User: The target is an Hpt domain-containing protein from Aquamicrobium.

Target sequence: MNKGRHMASSGHAMESCGKVPASPVDLVHLERQTMGDRQLQSEVLNLLAEQARSTSLRVGSASPEERAAMAHGLKGAARGVGAFALADCADALEREPEVEQHRKRLEQAVAEFLNFLLRWEQQP

Starting nanobody, numbered sequentially along the chain: QLQLVESGGGLVQAGGSLRLSCTASGSAYAMGWFRQGPGKEREFVAVIRLNPPSTYYVDSVKGRFTISRDNAKNTLYLQMNSLKSEDTAVYYCAARRDSTDTNLYWGKGTRVTVSS

Modelled complex:
């Protein structure tokens, strides 16, 4: 039953968002979702990067309603590939879109994801 | 330059189907679909890599949407079944010309409206 999980949302969101685990992307999750195809993984991560960059550039000037909609879309895309820290920051902004700290943490999580992607693509 | 032209958008009732097409002026390493709903940013929907072929879909469309490619016609398709109101968006075709290209090429989009 998922109703009880809501009562921990503020504490969980703050601890998850703003903290980066050892990897911004859960590579075991990504492996499962892409059936082990490394070139598909690269393409999917770069397509998420395109969406994340666009969100990061526009979220500061967006209304709270627009921020929540952007965050909702990014949350789903990030969870799909295993970018759970980014998804948690997007979730926090979706729930409280007027809180500027959530916006700043989302932008930081996007930057950390993008830096991870650069390092990940350099590995043989 | 790679040019992409989408077609097939329209008005459809919830539960209905539409098939989108995207004709490319040349070959691409990967092609895919993004969509932009009202008041939202453009979001990724599905991609097909072409050599070797493989596909990926965001969870919200898995089982309902199918991406495919006709290589002889340089045409990408998106078959959309069991449409929901949240699928209402402008759908954009995107392509990466080769694996070393950092840029995506974009179509102008085709509008899909799902009414309840």

Expert: Every structure and binding outcome here is computed rather than measured.

User: Suppose R49I and Y56D are introduced into the binder. Its Arg49 hydrogen-bonds to target Gln39 and touches Leu40 and Glu43. Its Tyr56 rests on target Thr34, Leu40 and Val44 and hydrogen-bonds to the Gly80 backbone. What happens to binding?

Expert: It is predicted to weaken sharply, and no reliable complex emerges. A charged aspartate probably suits the largely nonpolar patch under Tyr56 poorly, though either mutation could be responsible. The starting design remains the parent.

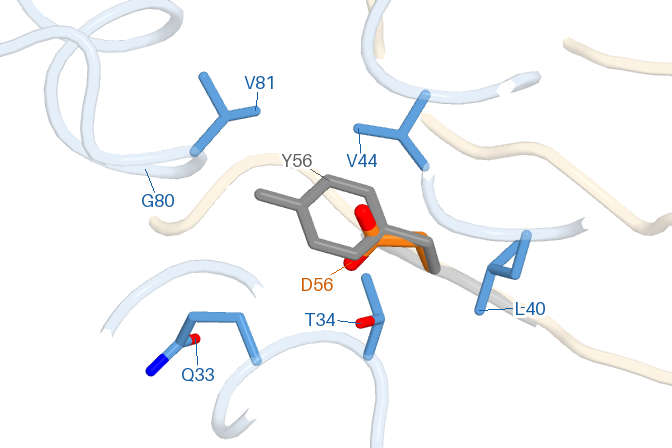
Y56D, overlaid on the parent's pose near target Leu40, Val44 and Gly80, with the old side chain gray, the new one orange and target residues blue. Each close-up shows one of several predicted models, with close polar atoms joined by dashes; the text follows the consensus of the predictions, so the two can differ.

User: Explain what A30R with N51H does to binding. Binder Ala30 sits against target Glu43, and binder Asn51 grazes target Gln39.

Expert: The pair severely impairs predicted binding and is dropped. There is no dependable pose to inspect, but arginine may be too bulky for the space alanine occupies.

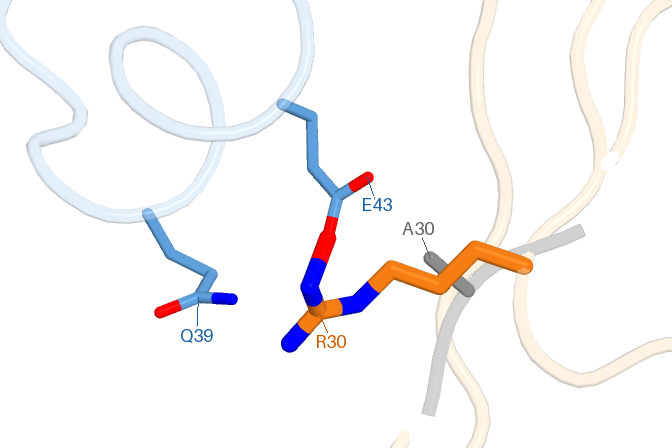
A30R beside target Gln39 and Glu43.

User: Is binding enhanced by A30S with P53G? Binder Ala30 touches target Glu43, while binder Pro53 has no lasting contact.

Expert: Yes, greatly enhanced in the prediction, and this becomes the parent. Binder Ser30 hydrogen-bonds to target Glu43, and the pose shifts, bringing binder Arg49 and Ser54 against target Asp37 while binder Glu41 and Phe44 lose hydrogen bonds. A small hydroxyl plausibly suits the carboxylate, and glycine may let its loop settle, but their contributions cannot be separated.

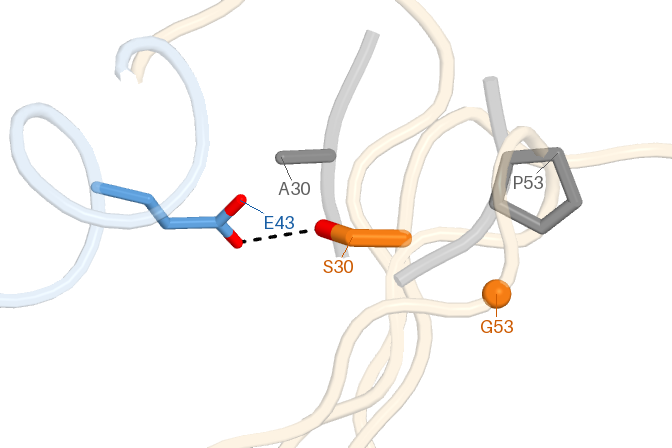
A30S and P53G, with target Glu43.

User: Judge A28I with S30A: does binding drop? Binder Ala28 has no steady partner, and Ser30 has that bond to target Glu43.

Expert: Yes, predicted binding drops steeply, so the parent stays. Binder Ala30 still touches target Glu43 but cannot hydrogen-bond through its side chain, and the pose shifts. Since binder Ile28 makes no steady contact, the missing hydroxyl is the likelier cause.

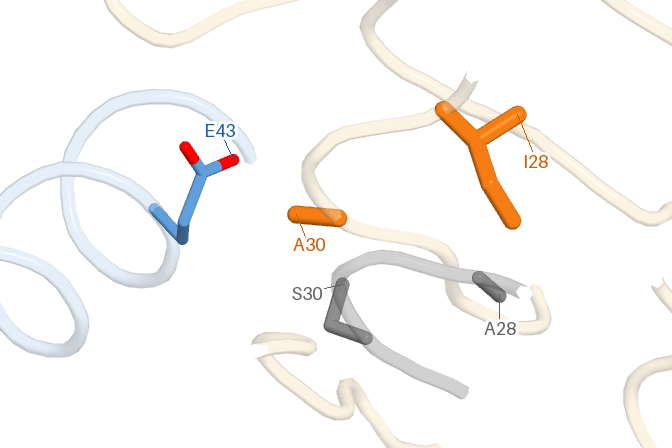
S30A and A28I, with target Glu43.

User: What does S99Y do to binding? Binder Ser99 makes no consistent contact with the target.

Expert: Nothing notable; predicted binding holds steady and the parent is kept. Binder Tyr99 reaches target Gln39, but this extra contact apparently adds little.

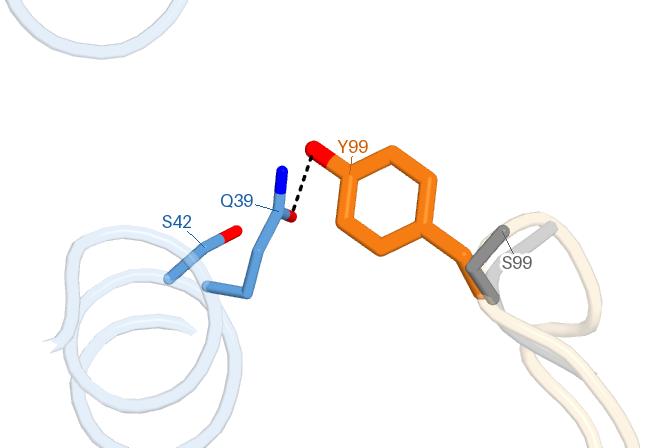
S99Y near target Gln39 and Ser42.

User: What happens if we go with Y29H and S30G? Binder Tyr29 brushes target Gln39 and Glu43, and binder Ser30 hydrogen-bonds to the latter.

Expert: Modelled binding gets much weaker, with no convincing pose, and neither mutation is kept. Glycine removes the hydroxyl, as alanine does, which may explain the loss, although binder His29 could contribute.

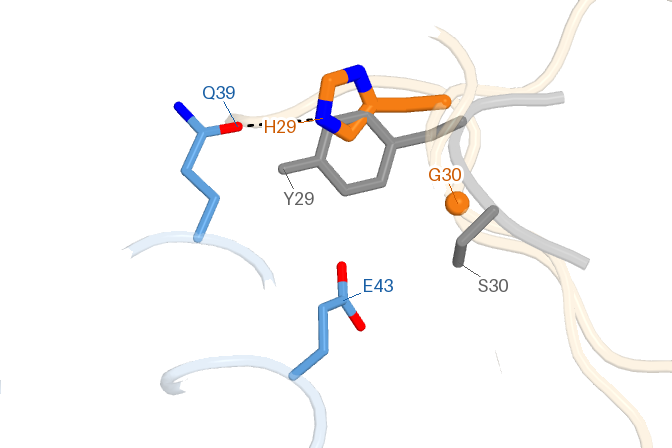
Y29H and S30G beside target Gln39 and Glu43.

User: Suppose R96Y is introduced, replacing the binder arginine that forms a salt bridge with target Glu43. What happens to binding?

Expert: It is expected to weaken greatly, so binder Arg96 stays. The variant cannot be placed reliably on the target, probably because tyrosine offers no positive charge to pair with the glutamate.

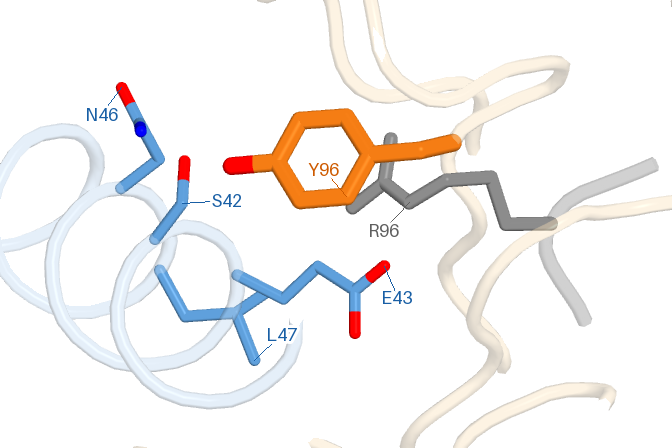
R96Y near target Glu43, Asn46 and Leu47.

User: Explain what R49L does to binding. In this parent, binder Arg49 lies against target Asp37, Gln39 and Leu40, forming a salt bridge with Asp37.

Expert: It enhances predicted binding, and the variant becomes the parent. Binder Leu49 nestles against target Gln39, Leu40 and Glu43, while binder Ser54 gains contact with target Leu40. Leucine likely fits the nonpolar parts of these helix side chains well enough to outweigh the lost salt bridge.

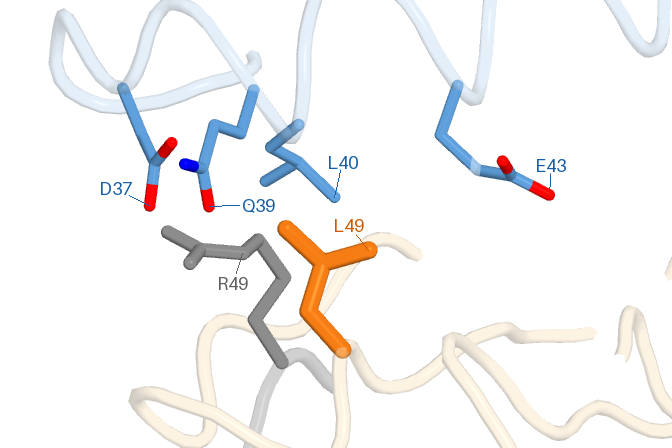
R49L among target Asp37, Gln39, Leu40 and Glu43.

User: Is binding enhanced by L49M with N103Q? Binder Leu49 has those helix contacts, and Asn103 has no stable partner.

Expert: No, it is predicted to be essentially unaltered, and the parent stands. Binder Met49 touches the same residues as leucine, and Gln103 still has no steady contact. A flexible, nonpolar side chain of similar size seems an adequate substitute at 49.

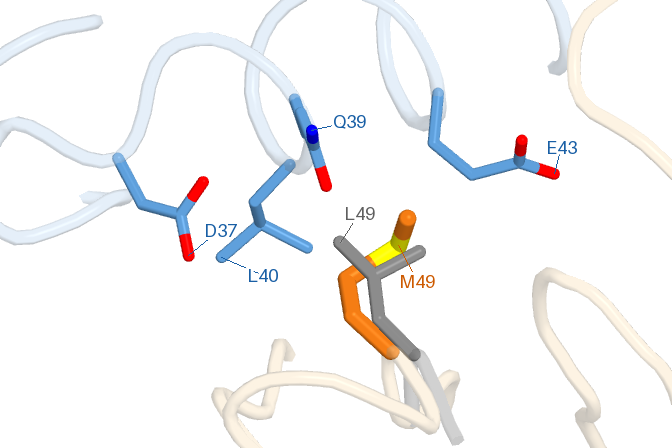
L49M among target Gln39, Leu40 and Glu43.

User: Judge Y29H with S54Q: does binding drop? Binder Tyr29 skims target Gln39 and Glu43, while binder Ser54 hydrogen-bonds to target Asp37 and touches Leu40.

Expert: Yes, computed binding drops heavily, and both are discarded. Binder His29 keeps the faint contacts, but Gln54 only grazes target Met35, Asp37 and Leu40. Glutamine may be too long to make serine's hydrogen bond, though this round does not isolate it.

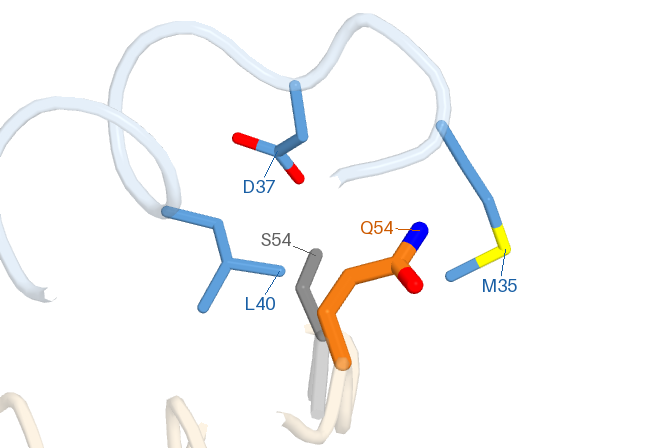
S54Q near target Met35, Asp37 and Leu40.

User: What do S54N and Y56N do to binding? Binder Ser54 engages target Asp37 and Leu40, and binder Tyr56 covers target Leu40 and Val44 while bonding to the Gly80 backbone.

Expert: They weaken predicted binding drastically, leaving the parent in place. No trustworthy pose results. Asparagine probably cannot cover the surface the aromatic ring does, and it may also disturb the bond at binder position 54.

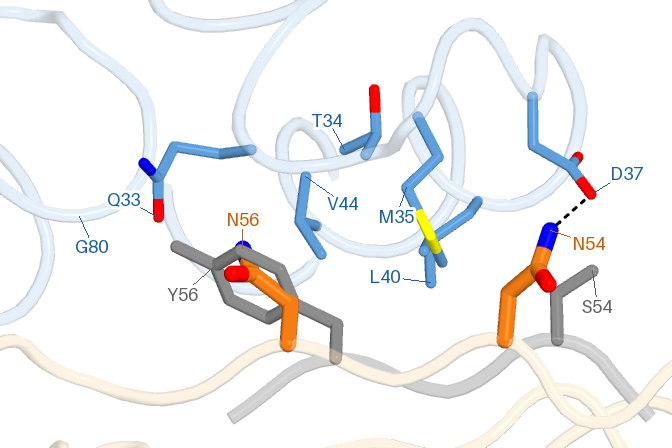
Y56N and S54N near target Asp37, Leu40, Val44 and Gly80.

User: What happens if we go with P52G and T102L? Binder Pro52 lightly touches target Asp37 and Gln39, and binder Thr102 just reaches target Glu50.

Expert: Predicted binding gets far weaker, so neither carries forward. Neither new residue holds a target contact, and the small contact changes do not explain so large a loss. The proline may help shape its loop.

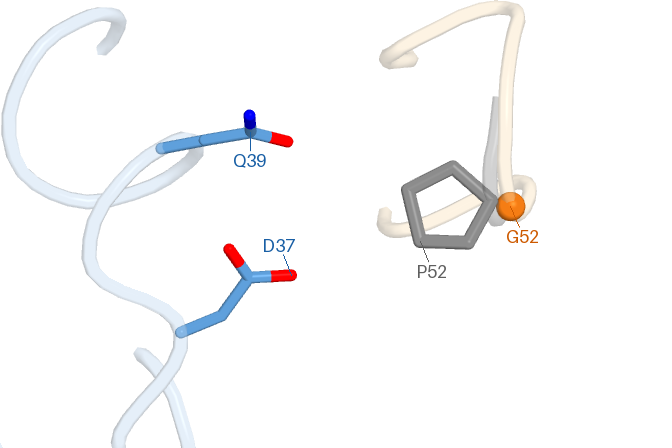
P52G near target Asp37 and Gln39.

User: Suppose L49R and D98P are introduced. Binder Leu49 contacts target Gln39, Leu40 and Glu43, while binder Asp98 has no regular partner. What happens to binding?

Expert: It is predicted to weaken greatly, and the parent is retained. Binder Arg49 regains its salt bridge with target Asp37 but gives up the contact with Glu43, and binder Pro98 touches nothing steadily. This fits the earlier preference for leucine, and proline may add backbone strain.

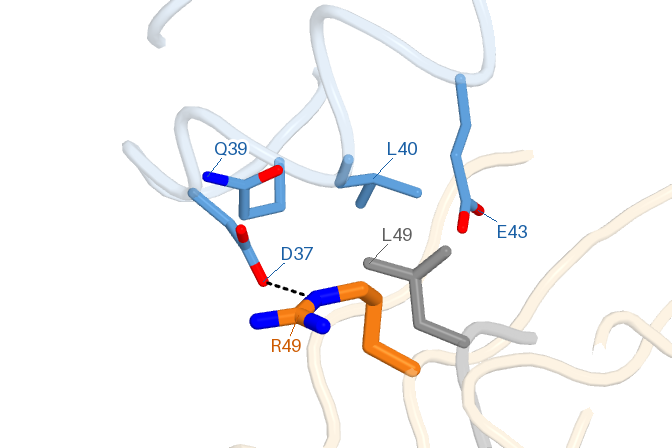
L49R among target Asp37, Gln39, Leu40 and Glu43.

User: Explain what L49F does to binding. It replaces the same binder leucine against target Gln39, Leu40 and Glu43.

Expert: It badly impairs modelled binding, so leucine stays. The binder adopts a different pose, with its Phe49 against target Gln33 and Gly80. The rigid ring is probably too bulky for the original site, so being nonpolar is not enough.

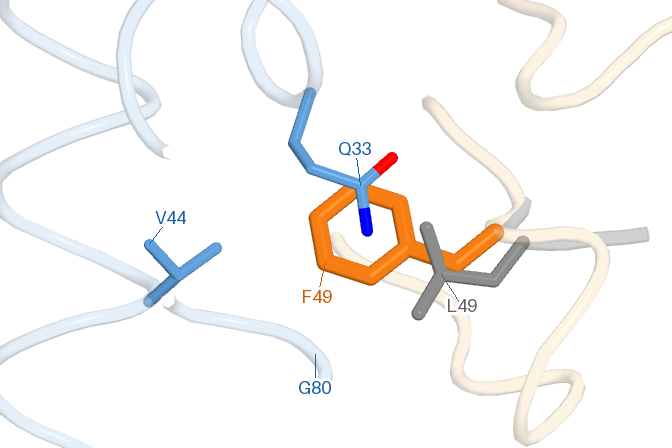
L49F near target Gln33 and Gly80, with the parent overlaid on the new pose.

User: Is binding enhanced by R96M? Binder Arg96 now leans on target Glu43 and forms salts bridges with it and Glu50.

Expert: No, it is greatly diminished in the prediction, and arginine is kept. The binder sits differently, with its Met96 on target Arg32 and Met35. Methionine is long but, like tyrosine, uncharged, which suggests that positive charge anchors the parent's pose.

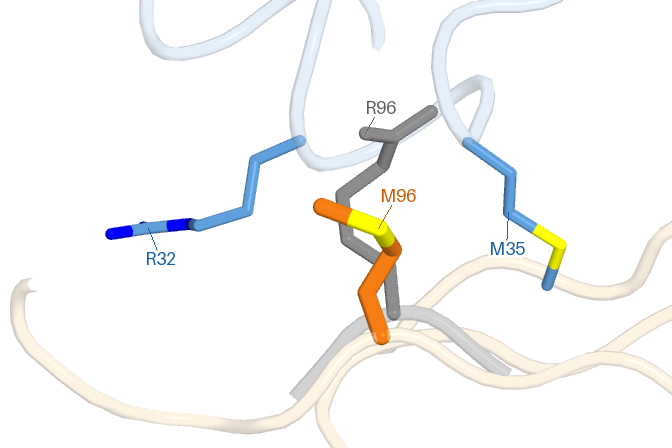
R96M near target Arg32 and Met35, with the parent overlaid on the new pose.

User: Judge T55I with Y56W: does binding drop? Binder Thr55 grazes target Leu40, and binder Tyr56 lies on target Leu40 and Val44 and bonds to the Gly80 backbone.

Expert: No, predicted binding holds steady, and the parent is unchanged. Binder Ile55 still only grazes target Leu40, while binder Trp56 spreads over target Gln33, Thr34, Val44, Gly80 and Val81. The broader ring may compensate for the lost hydrogen bond.

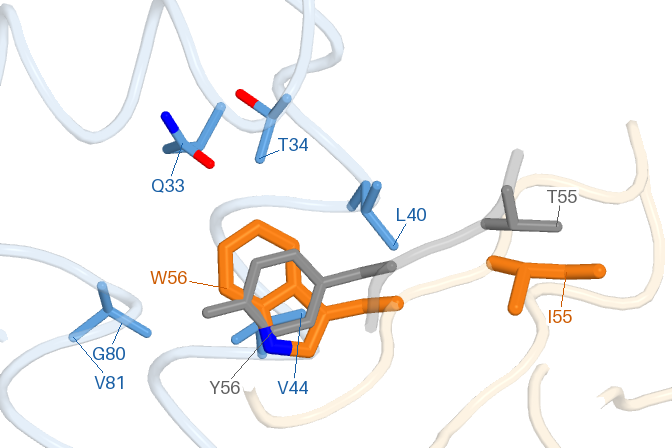
Y56W and T55I near target Gln33, Thr34, Leu40, Val44, Gly80 and Val81.

User: Which design comes out best, and what does this target want from a binder?

Expert: The best carries A30S, R49L and P53G, and is predicted to bind far better than the start, with a confidently modelled interface.

Final sequence: QLQLVESGGGLVQAGGSLRLSCTASGSAYSMGWFRQGPGKEREFVAVILLNPGSTYYVDSVKGRFTISRDNAKNTLYLQMNSLKSEDTAVYYCAARRDSTDTNLYWGKGTRVTVSS

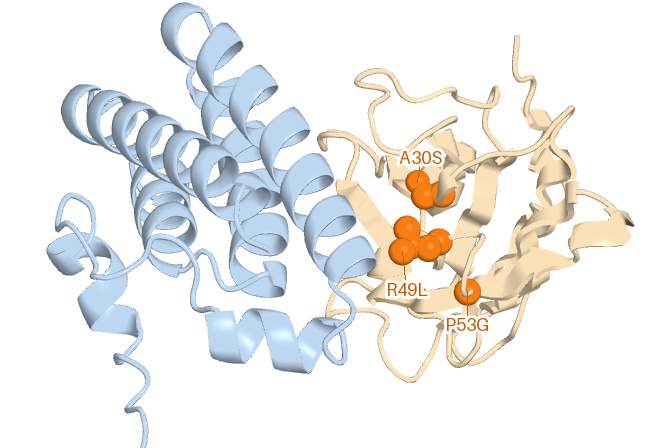
The final complex, with the target pale blue, the binder pale orange and the side chains that differ from the start as orange spheres.

The predictions favor polar partners for the target's acidic residues: small hydroxyls at binder positions 30 and 54 for target Glu43 and Asp37 respectively, and arginine at binder position 96 for target Glu43 and Glu50. Around target Leu40 and Val44, they favor a medium-sized nonpolar side chain at binder position 49, leucine or methionine, and a large aromatic at 56, tyrosine or tryptophan. Further support comes from binder Glu41 pairing with target Arg58, binder Phe44 resting on target Leu47, and binder Lys62 hydrogen-bonding to target Gln33.

In the binder, the predictions disfavor phenylalanine or arginine at 49 and uncharged replacements at 96. Less firmly, because the evidence comes from paired mutations, they favor keeping Pro52 and Gly53 and argue against replacing Ser30 or Ser54 or putting a small polar residue at 56.